The target is a carrier domain-containing protein from Actinomycetes, possibly just one domain of it: MVEVLGRHLRRGPQDGDWAGAVLSDLGLDSMTAIELVVDIEETFDVEFPEELLVRETFATFGALAGVVRSMVSES

The starting design is a 90-residue minibinder: SPGLIADLKAYALLLSMYARVRGGEDKERVILEAQATVRRELGMSWIFIEFLKEQLEAVRAGRGDSLADLLKHFAELALERIPRTIRRMQ

Predicted structure:
């Protein structure tokens, strides 16, 4: 997940601590979010559920990683 | 599926917006009309809704010169999801 996210963000957290990182502070916008969705779906061979394409999912790295983890576990 | 319908609607709307902006239509008008369409079309993704908001803000702030390029790029990303969504339906 960190490697995938790093491909699309303008910067990482200053101390390298991704767990609570607020993604908007790291440059996430809608274009970055859709780029991430496409990359995640291709990397993990999953489909991102429409009901999880919400603001909360993209608020922090932990939120996004948790959603991805659940998708991989259920696939 | 809801995901496929959302992807198809976004793709179609993005291509329409792209053509209108390339044709010289007012950028703010194109975005505002797209937002009105989205309000009628339940099931559009939050990401696409946020894209329209971000682009309207950019255009109003005088930072709309890249709108056509961004519309095309977003459309390409939306299109990339469609084959995967179709495969998952099978």
């Amino acid at each position: 997940m960190v490697e995938v996210l790093g491909r699309h963000l303008r910067r990482g957290p200053q101390d390298g601590d991704w767990a609570g990182a607020v993604l908007s502070d790291l440059g996430l916008d809608s274009m970055t979010a859709i780029e991430l969705v496409v990359d995640i779906e291709e990397t993990f061979d999953v489909e991102f559920p429409e009901e999880l394409l919400v603001r909360e999912t993209f608020a922090t790295f932990g939120a996004l990683a948790g959603v991805v983890r659940s998708m991989v576990s259920e696939s | 599926s809801p995901g496929l319908i959302a992807d198809l609607k976004a793709y179609a709307l993005l291509l329409s917006m792209y053509a209108r902006v390339r044709g010289g239509e007012d950028k703010e008008r194109v975005i505002l009309e797209a937002q009105a369409t989205v309000r009628r079309e339940l099931g559009m993704s939050w990401i696409f809704i946020e894209f329209l908001k971000e682009q309207l803000e950019a255009v109003r702030a005088g930072r709309g010169d890249s709108l056509a390029d961004l519309l095309k790029h977003f459309a390409e990303l939306a299109l990339e999801r469609i084959p995967r969504t179709i495969r998952r339906m099978q």

The target site has a hydrophobic centre (M31, A33, I34, V37, V38, L53, V54, F58) and a largely acidic rim (D29, E35, E41, E42, D45, E47, E50, E51). The binder's third helix lies against target S30 and L53 to F58, while its fourth runs from target M31 towards E47. Structures and outcomes alike are computed, so each verdict rests on prediction rather than experiment. Every variant is made from, and compared with, the baseline, meaning the best design so far. All mutations are in the binder.

What does S45I+E50Q+F74L+R81E do to the starting design? It is predicted to be strongly deleterious, and the binder can no longer be placed reliably. Binder R81 normally lies across target V37 and V38, forms a salt bridge with E41 and hydrogen-bonds to the F48 backbone. A glutamate there probably repels the acidic rim, though the other mutations may contribute.

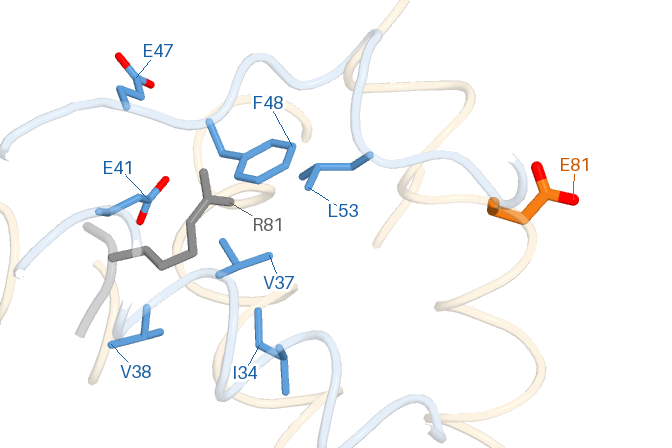
R81E is overlaid on the earlier pose near target V37, V38, E41 and F48, with the old side chain gray, the new one orange and target residues blue. These views use one predicted model apiece and draw its polar contacts as dashes; the text goes by what most predictions agree on, which may be fewer bonds.

How does I47M+L77F+R81W+R84Y fare? It underperforms by a wide margin in silico, with no dependable binding geometry. In the baseline, binder L77 fits against target I34, E35 and V38, while binder R81 and R84 pair with target E41 and D45. Aromatic rings cannot supply those charges and may crowd the interface.

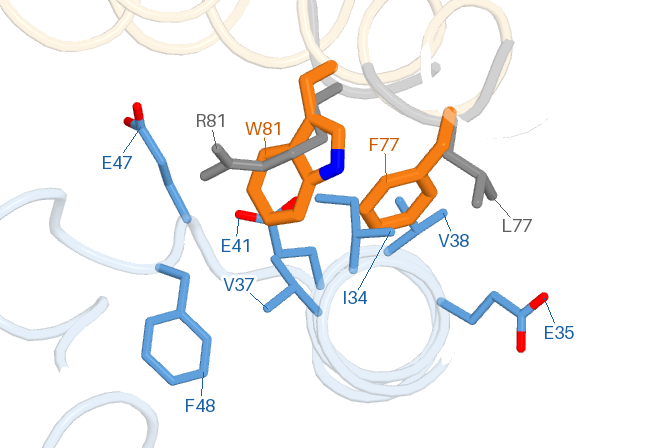
R81W and L77F are overlaid on the earlier pose beside target I34, V38 and E41.

What follows from G43V+F51L+F74L+R81N? Predicted affinity is far lower, and the pose is uncertain. Binder F74 ordinarily covers target M31 and I34. Leucine offers less surface there, and asparagine at binder position 81 lacks arginine's reach and charge, so both losses plausibly matter.

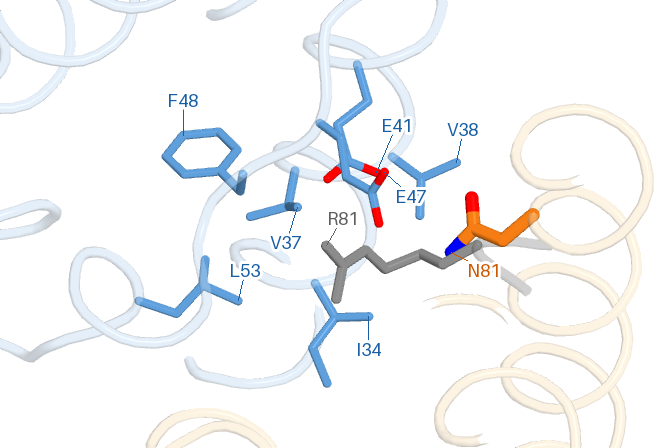
R81N is shown with target V37, V38, E41 and F48.

What is the effect of G3N+W46F+R84Y? It is predicted to destabilize the complex severely, leaving no trustworthy pose. Binder W46 spreads over target L53, V54, R55 and F58, a patch that a smaller ring may cover poorly. Tyrosine also cannot reproduce the salt bridge from binder R84 to target D45.

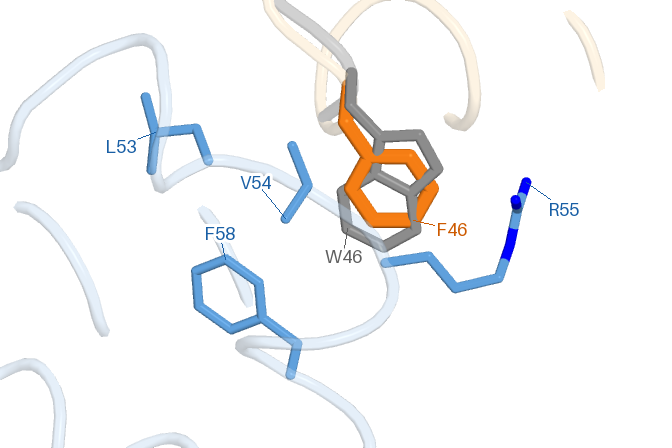
W46F is shown against target L53, V54, R55 and F58.

How does F51N+F74S+R84L compare? It is predicted to be very harmful, and its contacts cannot be read reliably. Binder F74 rests on target M31 and I34, with binder F51 grazing M31. Small polar replacements probably strip this hydrophobic cover, while R84L removes a charge facing target D45.

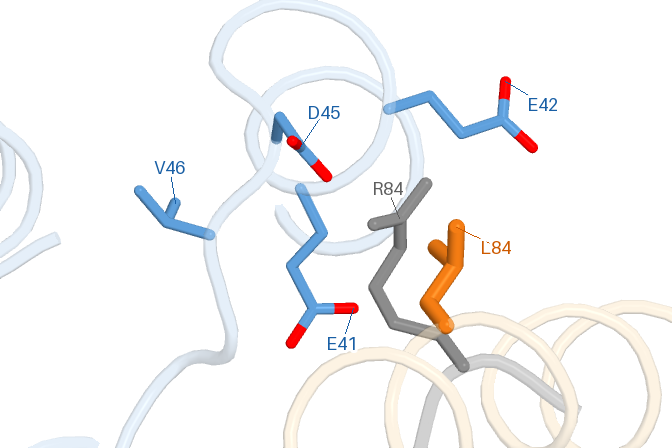
R84L appears beside target E41, E42, D45 and V46.

What happens with A6Y+E50Q+L70G? It is predicted to be neutral, so the baseline stays. Binder Q50 gives up the salt bridge to target R55 and touches S30, and binder G70 retains little contact with target M31. Meanwhile, binder Y6 meets target E50 and binder S45 meets target L53. The gains may offset the losses, or all may be minor.

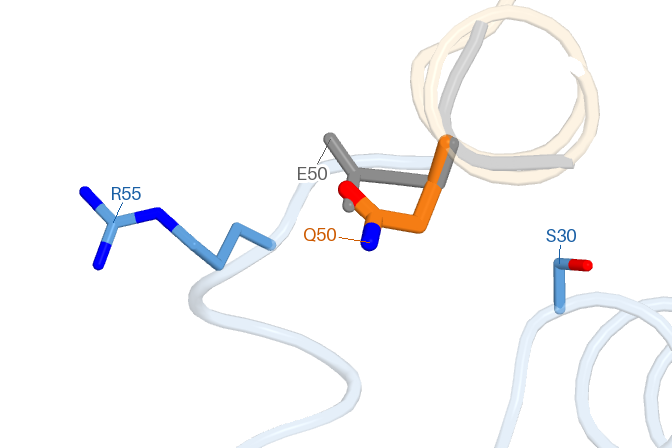
E50Q is shown with target S30 and R55.

Where does I47G+F51R+R84V lead? Predicted affinity falls sharply, and no clear pose emerges. Binder I47 normally nestles among target S30, A33, I34 and F58. Glycine would leave that space empty and can loosen a helix, while R84V removes the partner of target D45.

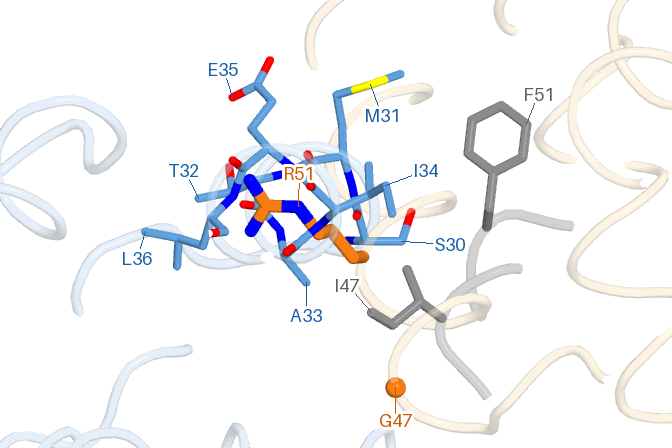
I47G and F51R are overlaid on the earlier pose near target S30, M31, A33 and I34.

What about I47M+E50M+L70W? It is predicted to be deleterious. Binder M47 keeps target A33 and I34 but trades S30 and F58 for V37 and L53. Binder M50 cannot form the salt bridge with target R55, and binder W70 still touches target M31. Binder E54 and L77 also lose packing against target S30 and V38, respectively, suggesting a wider disturbance of the fit.

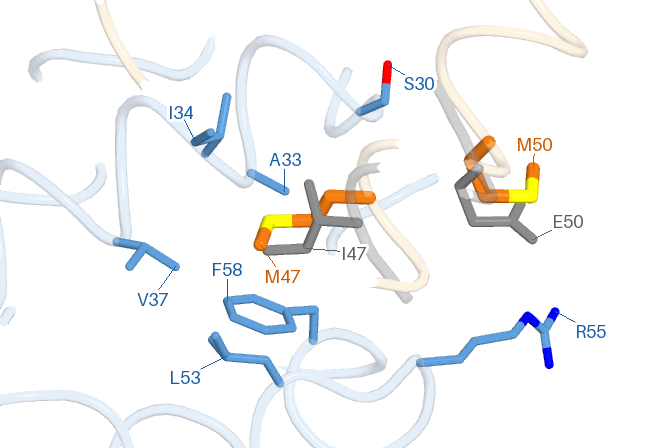
I47M and E50M appear with target S30, A33, I34, V37, L53, R55 and F58.

How does the complex respond to I47M+F74M+R84F? The variant is predicted to destabilize it greatly, and placement becomes unreliable. The previous variant keeps a pose despite I47M, so suspicion falls more on losing the ring over target M31 and I34, or the charge beside target D45.

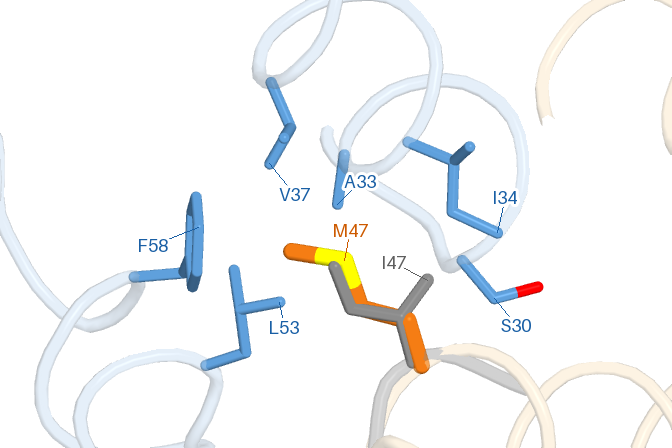
I47M is shown among target S30, A33, I34 and F58.

What comes of A6I+F74L+R88D? It heavily underperforms in silico, without a credible pose. Binder R88 normally hydrogen-bonds to the backbone of target D45 and leans on E47. Aspartate would put a negative charge beside both acids, though F74L could also account for the decline.

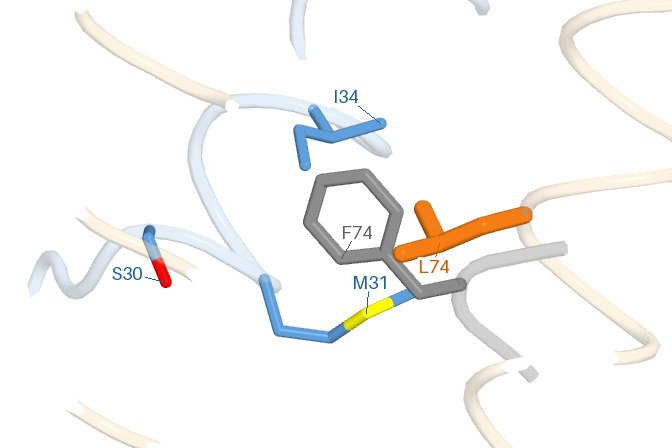
F74L is shown beside target S30, M31 and I34.

How does S45K+I47R+F74L+R84K perform? It is predicted to be highly deleterious, with the binding geometry unresolved. Lysine preserves the charge facing target D45, but I47R brings a charge to the hydrophobic patch at target A33, I34 and F58. Burying it is probably costly, and F74L again complicates the reading.

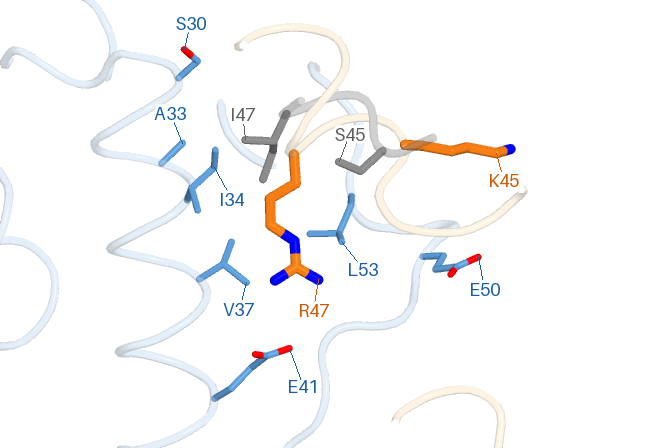
I47R and S45K appear with target A33, I34, E50 and L53.

And I47R+F74L+T85V? Predicted affinity is much lower, again with no reliable placement. Valine cannot make the side-chain hydrogen bond that threonine offers target E47. Binder R84 is intact here, so keeping it does not make up for these three mutations together.

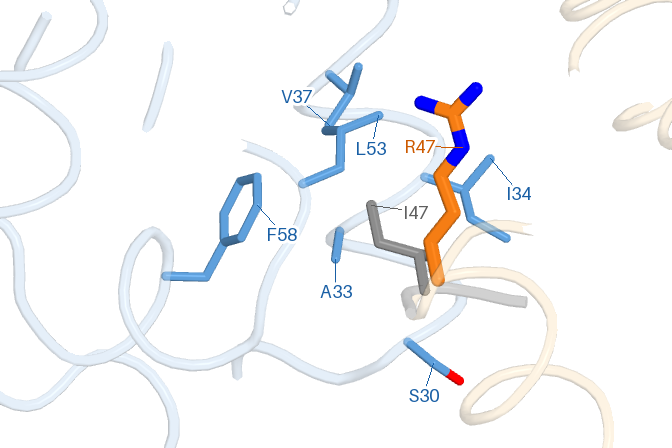
I47R is shown among target A33, I34, V37, L53 and F58.

What does L77A+E80A+R81M+R84E bring? It is predicted to be severely harmful, and the pose is in doubt. The alanines shorten side chains that cover target V38, and the other mutations remove the positive partners of target E41 and D45. Packing and charge pairing probably both suffer.

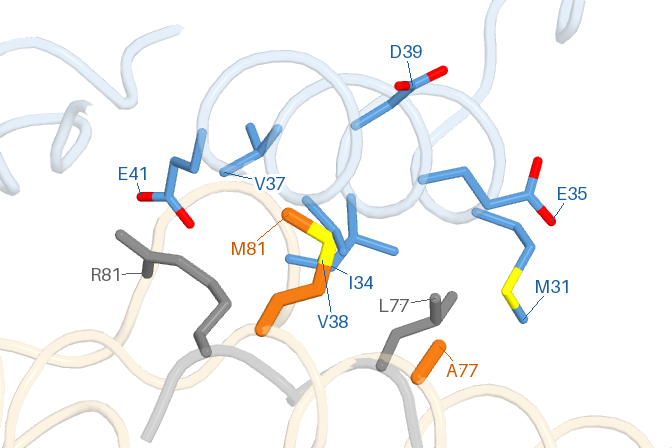
R81M and L77A are overlaid on the earlier pose near target I34, E35, V38 and E41.

How does I49T+E50Q+H73R+E80R fare? It is predicted to be beneficial and becomes the baseline. Binder R73 stays against target M31 and replaces a hydrogen bond to E35 with a salt bridge. Binder R80 keeps target V38 and gains a salt bridge to E42. Binder Q50 again exchanges target R55 for S30, while binder T49 makes no lasting contact. Elsewhere, binder S45 and the W46 backbone engage target L53, and binder R81 settles against target E41. Better charge matching along the rim is a likely explanation, though no mutation is tested alone.

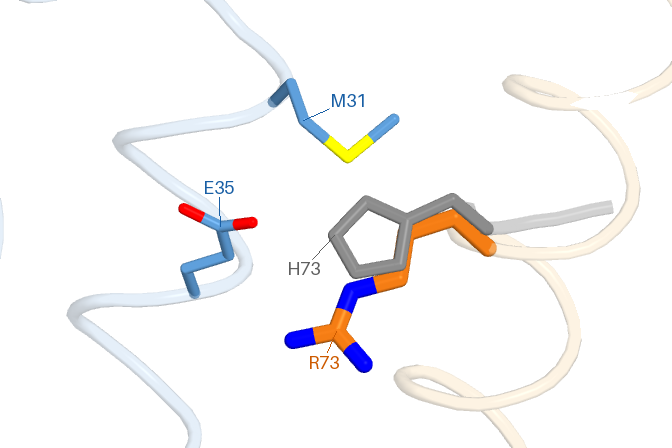
H73R is shown with target M31 and E35.

What does M44L+E54D+L70V do to this baseline? It is predicted to destabilize the complex and is not kept. Binder D54 still hydrogen-bonds to target S30 but loses glutamate's backbone bond and packing there, and binder I47 also leaves that serine. Binder V70 only brushes target M31, and binder L44 has no stable contact. Since L70G appears earlier in a neutral variant, the shorter acid is the likelier cause.

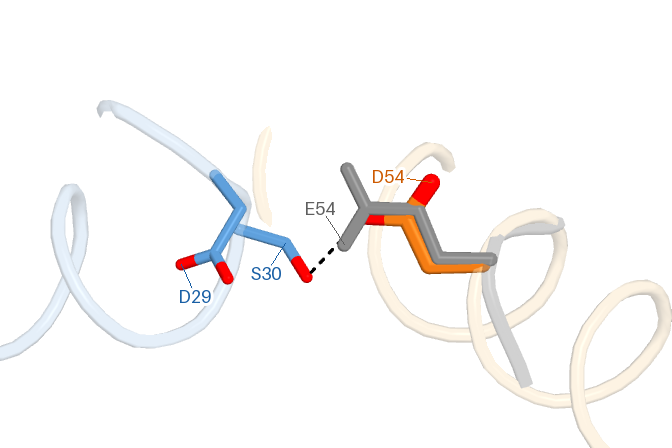
E54D is shown beside target D29 and S30.

What happens with A6Y+L42G+M44Y+S45G? It outperforms the baseline in silico, and all four mutations carry forward. Binder Y6 lies against target E50, which alanine scarcely reaches, while the three mutated loop residues make no persistent target contact. Binder I47 gains target L53 but loses I34. Also gone are binder S45's contacts with target E50 and L53, binder W46's backbone bond to target L53, and binder Q50's contact with target S30. The contacts alone do not explain the gain.

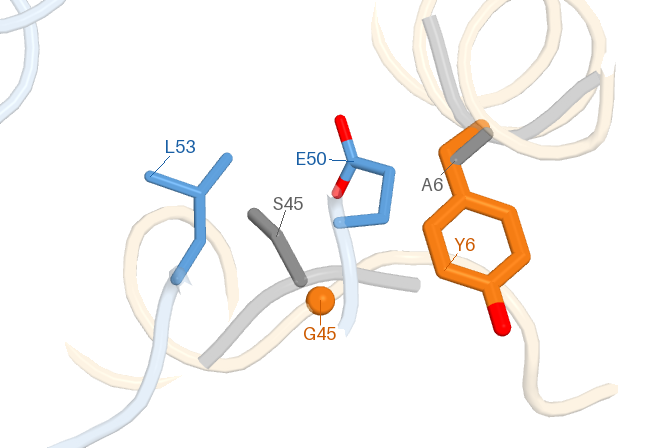
S45G and A6Y appear with target E50 and L53.

How does F51K+F74T+R80K compare? It is predicted to be strongly deleterious, yields no convincing pose and is dropped. Binder F51 and F74 both cover target M31 in the baseline, with F74 also reaching I34. Lysine at binder position 80 keeps the charge facing target E42, so losing the rings seems the larger problem.

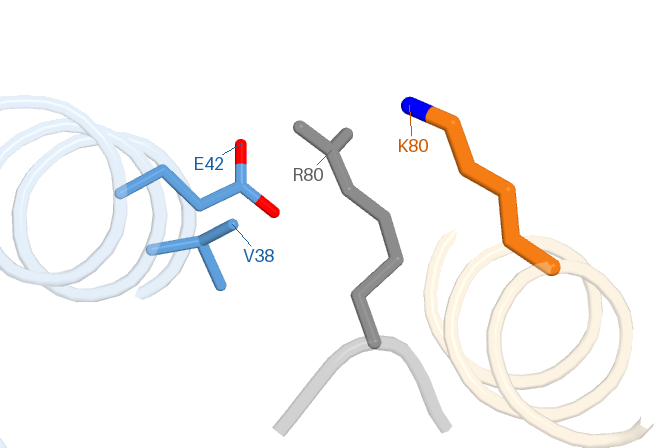
R80K is overlaid on the earlier pose near target V38 and E42.

What is the effect of P2R+L70G+P83R? It is predicted to be helpful and becomes the baseline. Binder R2 forms a salt bridge with target E51, where proline has no regular partner. Binder G70, like the leucine it replaces, only skims target M31, and binder position 83 remains out of steady contact. Binder R80 loses packing against target V38, while binder R81 loses packing against target E41 and a salt bridge to target E50. The new pairing and the extra positive charge near an acidic target may outweigh these losses.

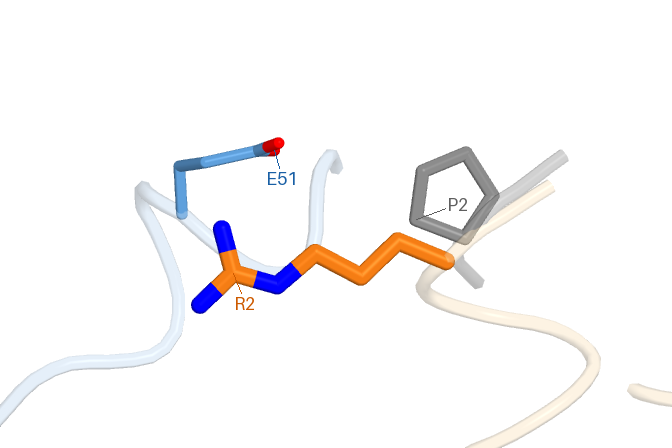
P2R is shown with target E51.

This last baseline is the best design overall, and it far outperforms the start in silico: SRGLIYDLKAYALLLSMYARVRGGEDKERVILEAQATVRREGGYGWIFTQFLKEQLEAVRAGRGDSLADGLKRFAELALRRIRRTIRRMQ

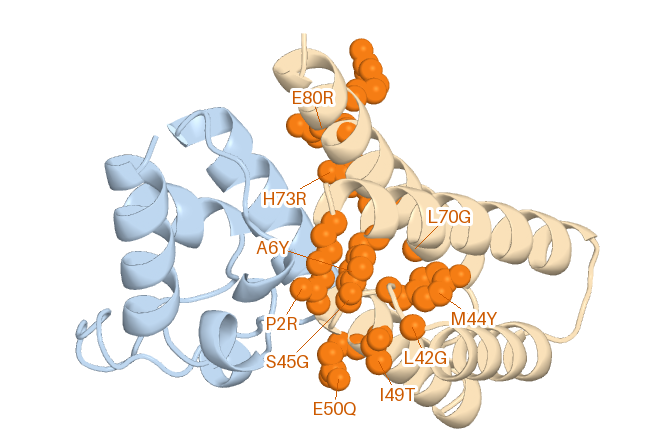
The final complex shows the target in pale blue and the binder in pale orange, with side chains that differ from the start as orange spheres.

The predictions favor a binder that covers the target's hydrophobic centre with closely fitting nonpolar side chains. Binder W46 supplies a broad ring for target V54, R55 and F58, and binder I47 a branched chain for target A33, L53 and F58. Binder F51 and F74 give aromatic cover to target M31, and binder L77 spans target I34 and V38. At the edge, binder E54 appears to need its full length to hydrogen-bond to the backbone of target S30.

Around that centre, the predictions favor arginines facing the acids. Binder R73, R80 and R81 pair with target E35, E42 and E41, respectively, binder R84 and R88 with target D45, and binder R2 with target E51. Binder positions 50 and 70 look more forgiving, accepting glutamine and glycine.

The predictions argue against charge or glycine at binder position 47, acids in place of the rim-facing arginines, and replacement of binder F74, R81 or R84. Every variant that alters one of those three has far lower predicted affinity, although the mutations always come in groups, so each position's share remains an inference.